Engineer: The target is a DUF2846 domain-containing protein from Herbaspirillum.

Target sequence: MIINTSRWLKLSLIATLATLISACATPARDTVPCTILQQHARCVAVPVHDDEHEDEAKALTPAPEGFGYLYITRPYAQQRSVKAKLFVNDVFLAELGPKSFARIKIRQGVYRIKITAEKTEDVFISVGMKKETFLEYQIAEHFFSTEPSIKLVSKERAKESMQPLDMVVSRND

Starting minibinder: QKGPKYVVQVILVFSDGEERQYRLEFRSEEERDQMRQILLQFVESLNESDLDVDEMAEKLEALAKLMEAKLEEEEQ

A model of the two together, with the target as the first chain:
Amino acid sequence: MIINTSRWLKLSLIATLATLISACATPARDTVPCTILQQHARCVAVPVHDDEHEDEAKALTPAPEGFGYLYITRPYAQQRSVKAKLFVNDVFLAELGPKSFARIKIRQGVYRIKITAEKTEDVFISVGMKKETFLEYQIAEHFFSTEPSIKLVSKERAKESMQPLDMVVSRND
Amino acid sequence: QKGPKYVVQVILVFSDGEERQYRLEFRSEEERDQMRQILLQFVESLNESDLDVDEMAEKLEALAKLMEAKLEEEEQ
Repeated sequence: MIINTSRWLKLSLIATLATLISACATPARDTVPCTILQQHARCVAVPVHDDEHEDEAKALTPAPEGFGYLYITRPYAQQRSVKAKLFVNDVFLAELGPKSFARIKIRQGVYRIKITAEKTEDVFISVGMKKETFLEYQIAEHFFSTEPSIKLVSKERAKESMQPLDMVVSRND
Repeated sequence: QKGPKYVVQVILVFSDGEERQYRLEFRSEEERDQMRQILLQFVESLNESDLDVDEMAEKLEALAKLMEAKLEEEEQ
């Protein structure tokens, strides 16, 4: 009889672990694939959304009531082995690979947008009642160095730039 | 004469869609990091306030202009 209580404790622990595994069970679906133009073994994969979510974002589907969207594109193949980490008010939200973009649901307010790779680039931004705000991130290459930049771009430029890009998974959807 | 530049950028998007930008270029990493910390604390203060977003943008712009004026004075 005492041995049977020990089996119950072990079964309870197994059930608890299974529940925890199930709670964490949704891995990122896809990674940014290395393109054919990247003809070496060193390319960087980041988690990406499926085509349905990506197409919705590229169509500029409106945010839910009370929110807007912040779009951050990295439309360049430069530094193709480098993932950049995106932070909004010091909260990590996404990794930007080359030729990718993120969409962040936000309220109107003031924010620090920080993107970190070898170097860190940041912007302090106020976001009014507009539905969408578009930032473009680049890691420019120079002799022996890199120069990051974040620029405010028009809706038209961002929409055009996003067409060939993969949408990365972000924590703030 | 161009040397290394240490940048802080402030972008203001108002409710009516007006956009203003300030690119603050410091010659010292230490000065840039100090100004970044001031801006971070100011943004936190604005987010805790009862101001609307256009009032927040105006106050953030005022701080950016003060930093810009300080940079112009130092370059003379």

Analyst: Every structure and effect here is computed, not measured, and rests on a prediction model's assessment of the interface.

Engineer: What does L12M+R36S+L40I+L60K do to the binder?

Analyst: It is predicted to diminish binding sharply. Binder R36 loses its salt bridge to target D122, the pose shifts, and binder Q9 loses its backbone hydrogen bond to target F124. No single mutation can be blamed, and the starting design remains the incumbent.

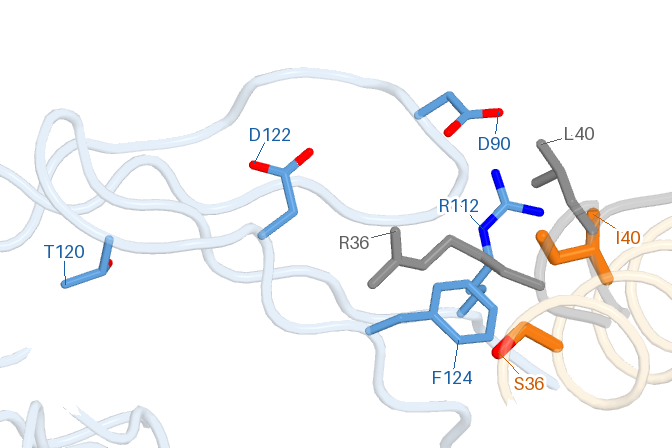
R36S and L40I near target R112, D122 and F124, with old side chains gray, new ones orange and target residues blue. Dashes in these pictures mark polar contacts in a single prediction; the text follows the consensus of the predictions, so the two can differ.

Engineer: And V13I+E19V+V53P+L60F?

Analyst: This is predicted to boost binding and becomes the incumbent. On the binder's first strand, I13 adds packing against target I125, M129 and T133, while F60 in its second helix reaches target V110 and F124. The extra hydrophobic contact may outweigh losing binder E19's salt bridge to target K130.

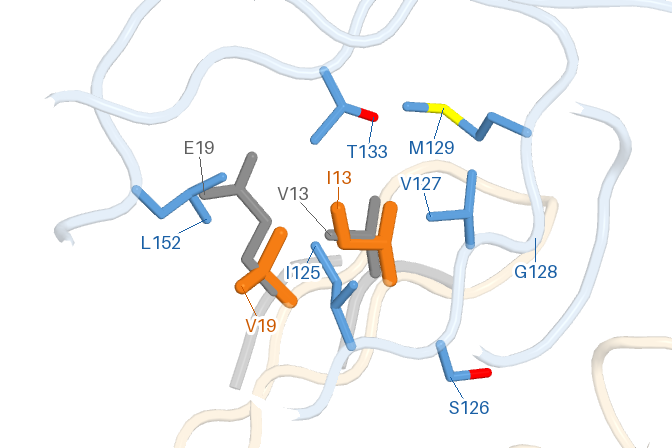
V13I and E19V beside target I125, M129, T133 and L152.

Engineer: What about F14S+M56V on that background?

Analyst: Predicted binding is greatly diminished. The shorter valine at binder position 56 only grazes target V110, and serine removes binder F14's faint contact with target G128 and M129. Lost hydrophobic bulk may be responsible.

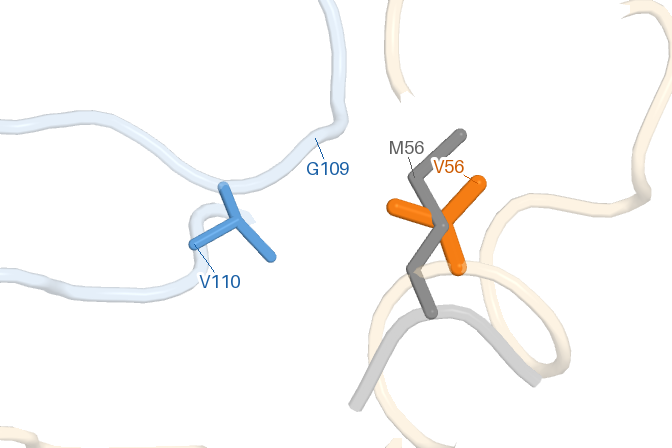
M56V near target G109 and V110.

Engineer: How does V8Y+L12Q+L40N+M56Q fare?

Analyst: It is expected to diminish binding severely. Binder Y8 and N40 gain hydrogen bonds to target D122 and R112, respectively, but Q56 hardly reaches target V110, and binder Q9 loses its backbone pairing with target F124. The new polar contacts apparently cannot compensate.

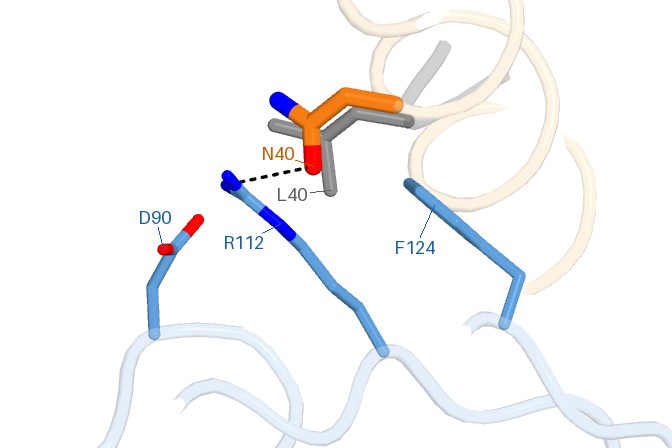
L40N among target D90, R112 and F124.

Engineer: What happens with V19I+Q21F, on the binder's second strand?

Analyst: The pair is predicted to diminish binding drastically. Binder V19 rests against target L152 in the incumbent, and binder Q21 brushes it. Larger side chains might crowd that spot, but the variant cannot be placed reliably, so its contacts are unknown.

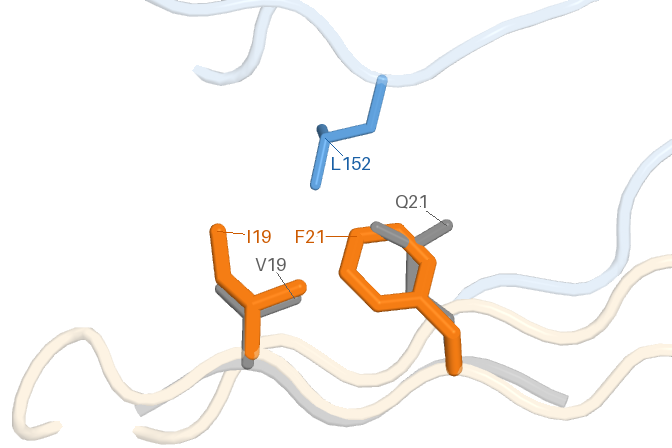
V19I and Q21F laid onto the incumbent's pose near target L152.

Engineer: And Q9F+F14K, on its first strand?

Analyst: Modelled binding is strongly diminished. Binder F9 still contacts target V123 and F124, but lacks the amide that hydrogen-bonds to the backbone of target I150. Lysine also puts a charge at binder position 14, which scarcely meets the target. Either could contribute.

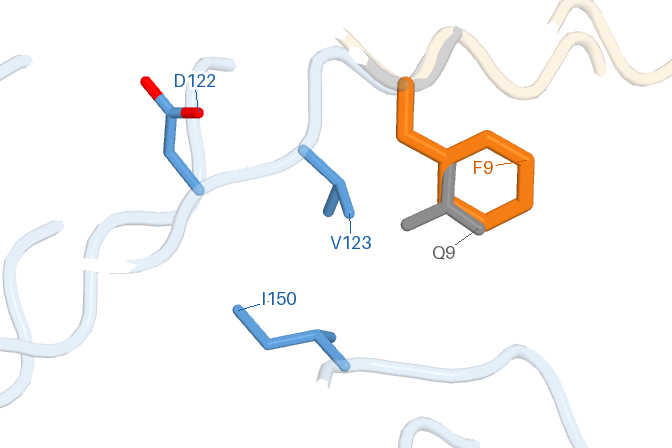
Q9F beside target D122, V123 and I150.

Engineer: What does L12F+F60Y do?

Analyst: It is predicted to diminish binding by a wide margin. Binder Y60 keeps target V110 but trades F124 for S126, while binder F12 remains marginal. The added hydroxyl may suit this hydrophobic patch poorly, though its effect is not isolated.

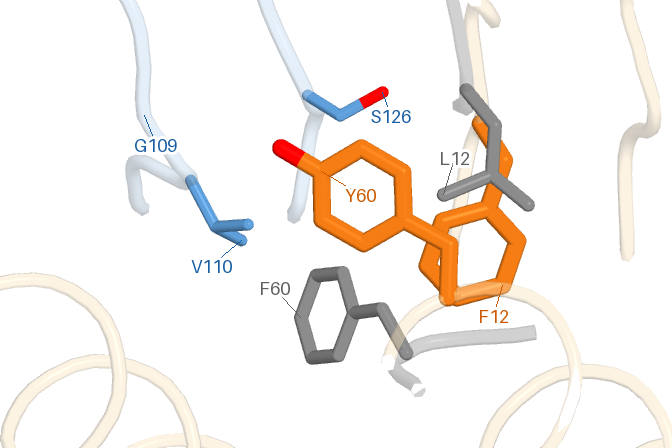
F60Y and L12F near target G109, V110 and S126, with the old binder laid onto the new pose.

Engineer: How about G17V+L40D?

Analyst: That diminishes predicted binding. Position 40, in the binder's first helix, switches from target R112 to F124, setting a carboxylate against a nonpolar ring, which is plausibly costly. Binder V17 also loses glycine's light touch on target M129.

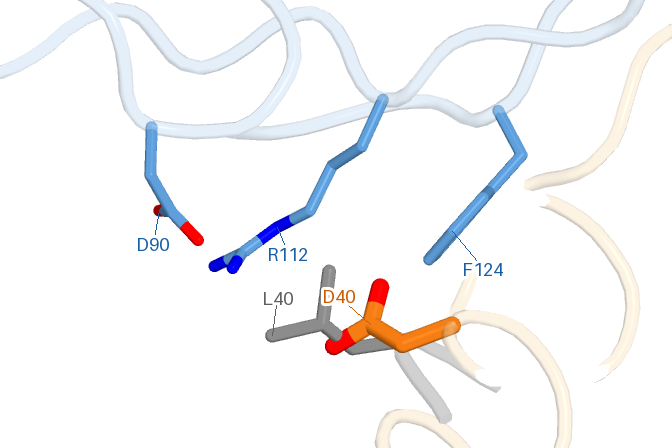
L40D with target D90, R112 and F124.

Engineer: And A57G+F60I?

Analyst: Predicted binding is about level, so the incumbent stays. Binder I60 holds target V110 but releases F124, which binder R36 and L40 now cover, perhaps compensating. Binder position 57 only skims target S126 either way.

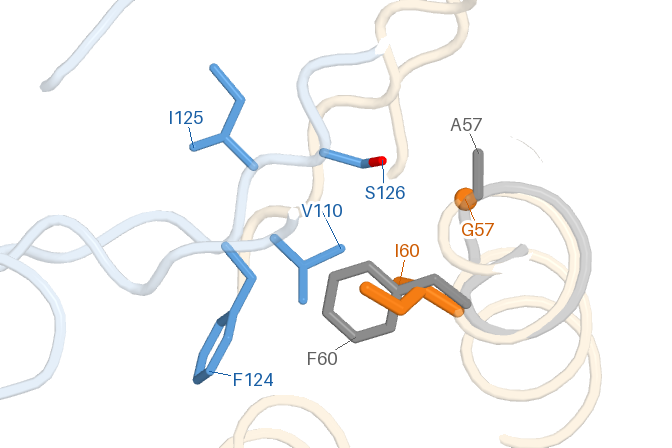
F60I and A57G near target V110, F124 and S126.

Engineer: What comes of Q9K+V10A+L12F+R36V?

Analyst: The combination is predicted to diminish binding. Binder K9 gains a salt bridge to target E121, and binder F12 settles against target V110, I125 and S126. These gains may not repay losing the salt bridge to target D122 and the hydrogen bond to target I150.

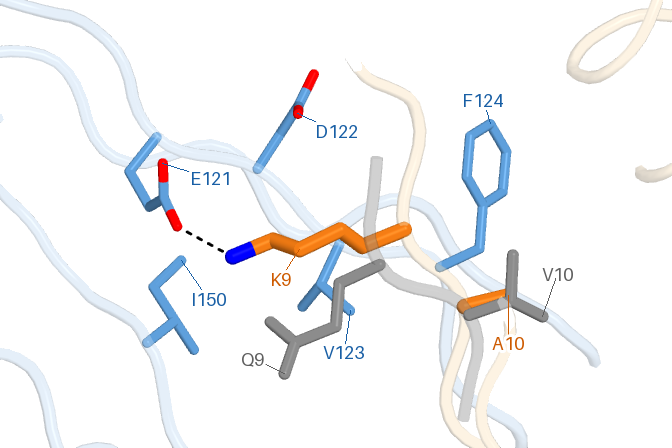
Q9K and V10A beside target E121, V123, F124 and I150.

Engineer: What about M56N+A57H, in the binder's second helix?

Analyst: Binding is predicted to diminish steeply. Neither new residue keeps a stable target contact, whereas binder M56 lies against target V110. A short, polar asparagine is probably a poor partner for that valine.

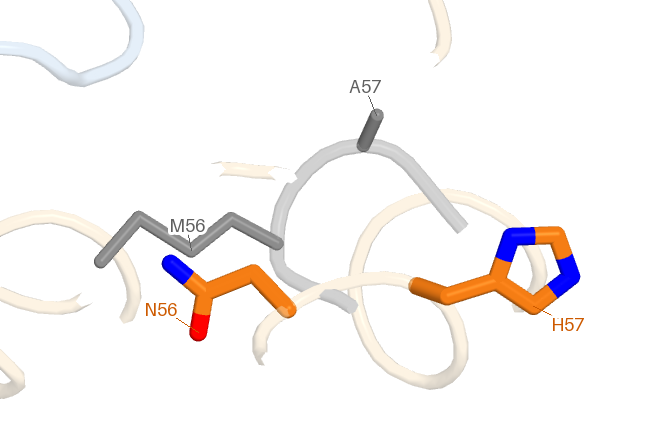
M56N and A57H, with the old binder laid onto the new pose and no target residue close enough to draw.

Engineer: And Q9N+I13V+V19S+Q21I?

Analyst: This variant greatly diminishes computed binding. Binder N9 no longer hydrogen-bonds to target I150, binder V13 gives up packing with target I125, M129 and T133, and binder S19 scarcely reaches target L152. Shortening these side chains together seems to leave too little contact.

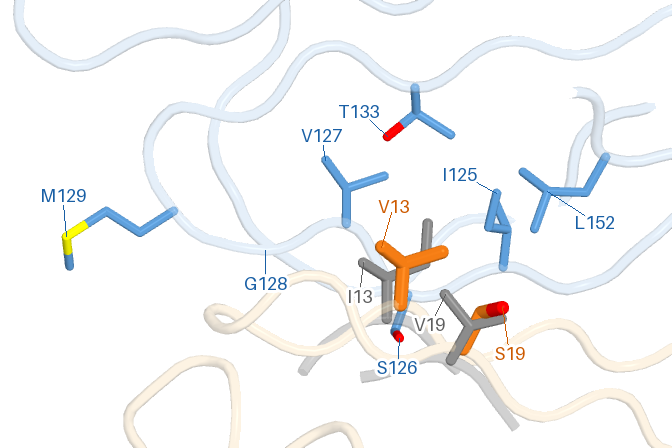
I13V and V19S near target I125, M129, T133 and L152.

Engineer: How does V43A+P53Y fare?

Analyst: It is predicted to boost binding and is carried forward as the incumbent. Where binder P53 meets only target Q108, tyrosine also spreads over S126, V127 and G128, hydrogen-bonding to the side chain and backbone of S126. Binder A43 keeps target V110 but leaves F124. Tyrosine is the likelier contributor, though it is not tested alone. Binder I13 loses its backbone pairing with target S126 and G128, so that pairing appears dispensable here.

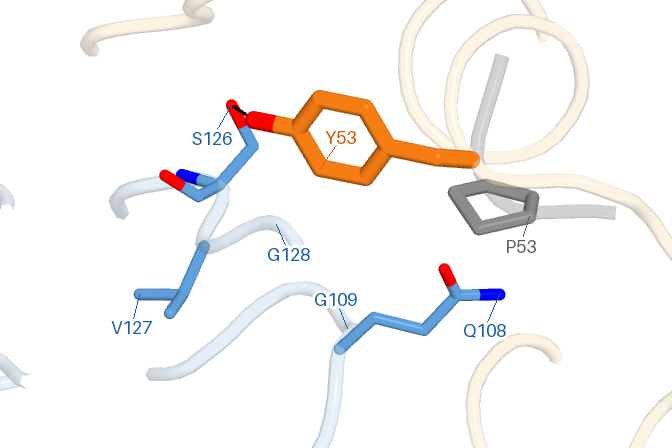
P53Y beside target Q108, S126, V127 and G128.

Engineer: What does I11K+L12I+R36K+M56L do from there?

Analyst: It diminishes predicted binding severely, and no trustworthy pose emerges. In the incumbent, binder I11 nestles among target V123, I125 and L152. Burying a lysine there is a plausible cause, but the other mutations cannot be excluded.

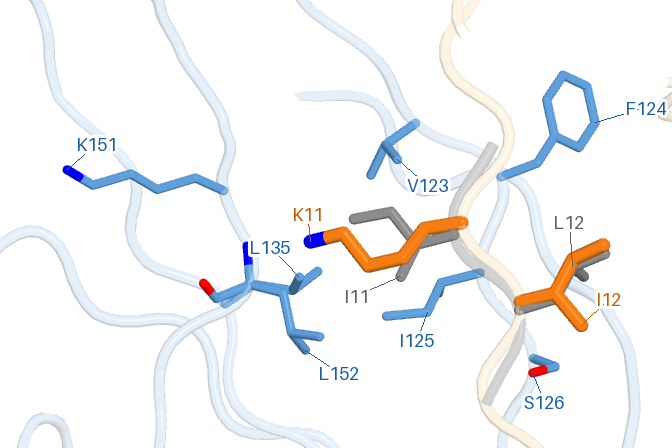
I11K and L12I laid onto the incumbent's pose near target V123, I125, S126 and L152.

Engineer: And L40M+M56I?

Analyst: Predicted binding is essentially unchanged, and neither mutation is kept. Binder M40 stays on target F124 while exchanging N89 for R112. Binder position 56 is already peripheral in this incumbent, which may explain why isoleucine is tolerated.

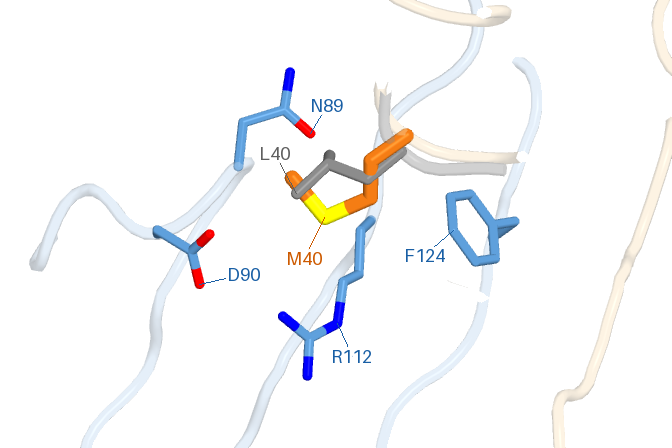
L40M among target N89, R112 and F124.

Engineer: What about Q9K+L40S?

Analyst: Binding is predicted to hold steady, so the incumbent stands. Binder K9 replaces hydrogen bonds to target E121 and D122 with a salt bridge to E121, apparently an even trade. Binder S40 loses target N89 but still touches F124.

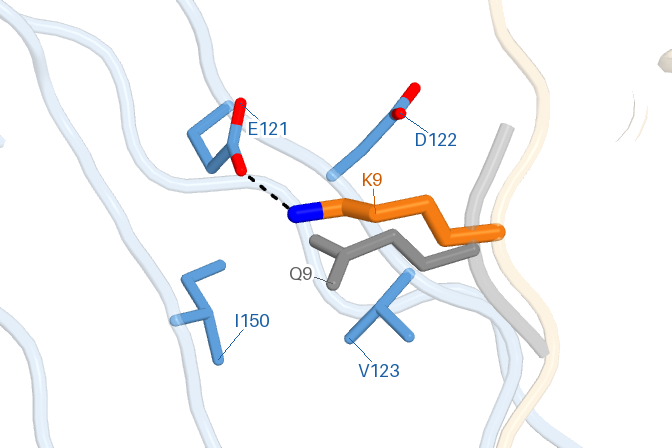
Q9K beside target E121, D122 and V123.

Engineer: Which design is best overall?

Analyst: The predictions favor the starting binder with V13I+E19V+V43A+V53Y+L60F, whose interface is modelled with confidence.

Final sequence: QKGPKYVVQVILIFSDGEVRQYRLEFRSEEERDQMRQILLQFAESLNESDLDYDEMAEKFEALAKLMEAKLEEEEQ

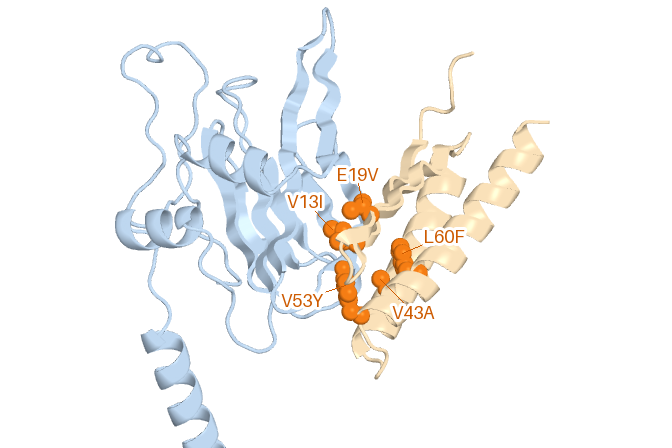
The final complex, with the target pale blue, the binder pale orange and side chains that differ from the start as orange spheres.

Engineer: What does this target want from a binder?

Analyst: The predictions favor a strand whose positions 9 and 11 pair with the backbone of target F124 and S126. Hydrophobic side chains at binder positions 11, 13 and 19 cover target V123, I125 and L152, while a long polar residue, glutamine or lysine, suits binder position 9 near target E121.

On the binder's helices, they favor R36 for the salt bridge to target D122, nonpolar residues at 39, 43 and 60 around target V110 and F124, and Y53 reaching target S126. Binder position 40 accepts leucine, methionine or serine.

They disfavor charge at binder positions 11 and 60, aspartate at 40, polar replacements at 14 and 56, extra bulk at 19 and 21 together, and replacing R36. Each of these cautions is inferred from combined mutations.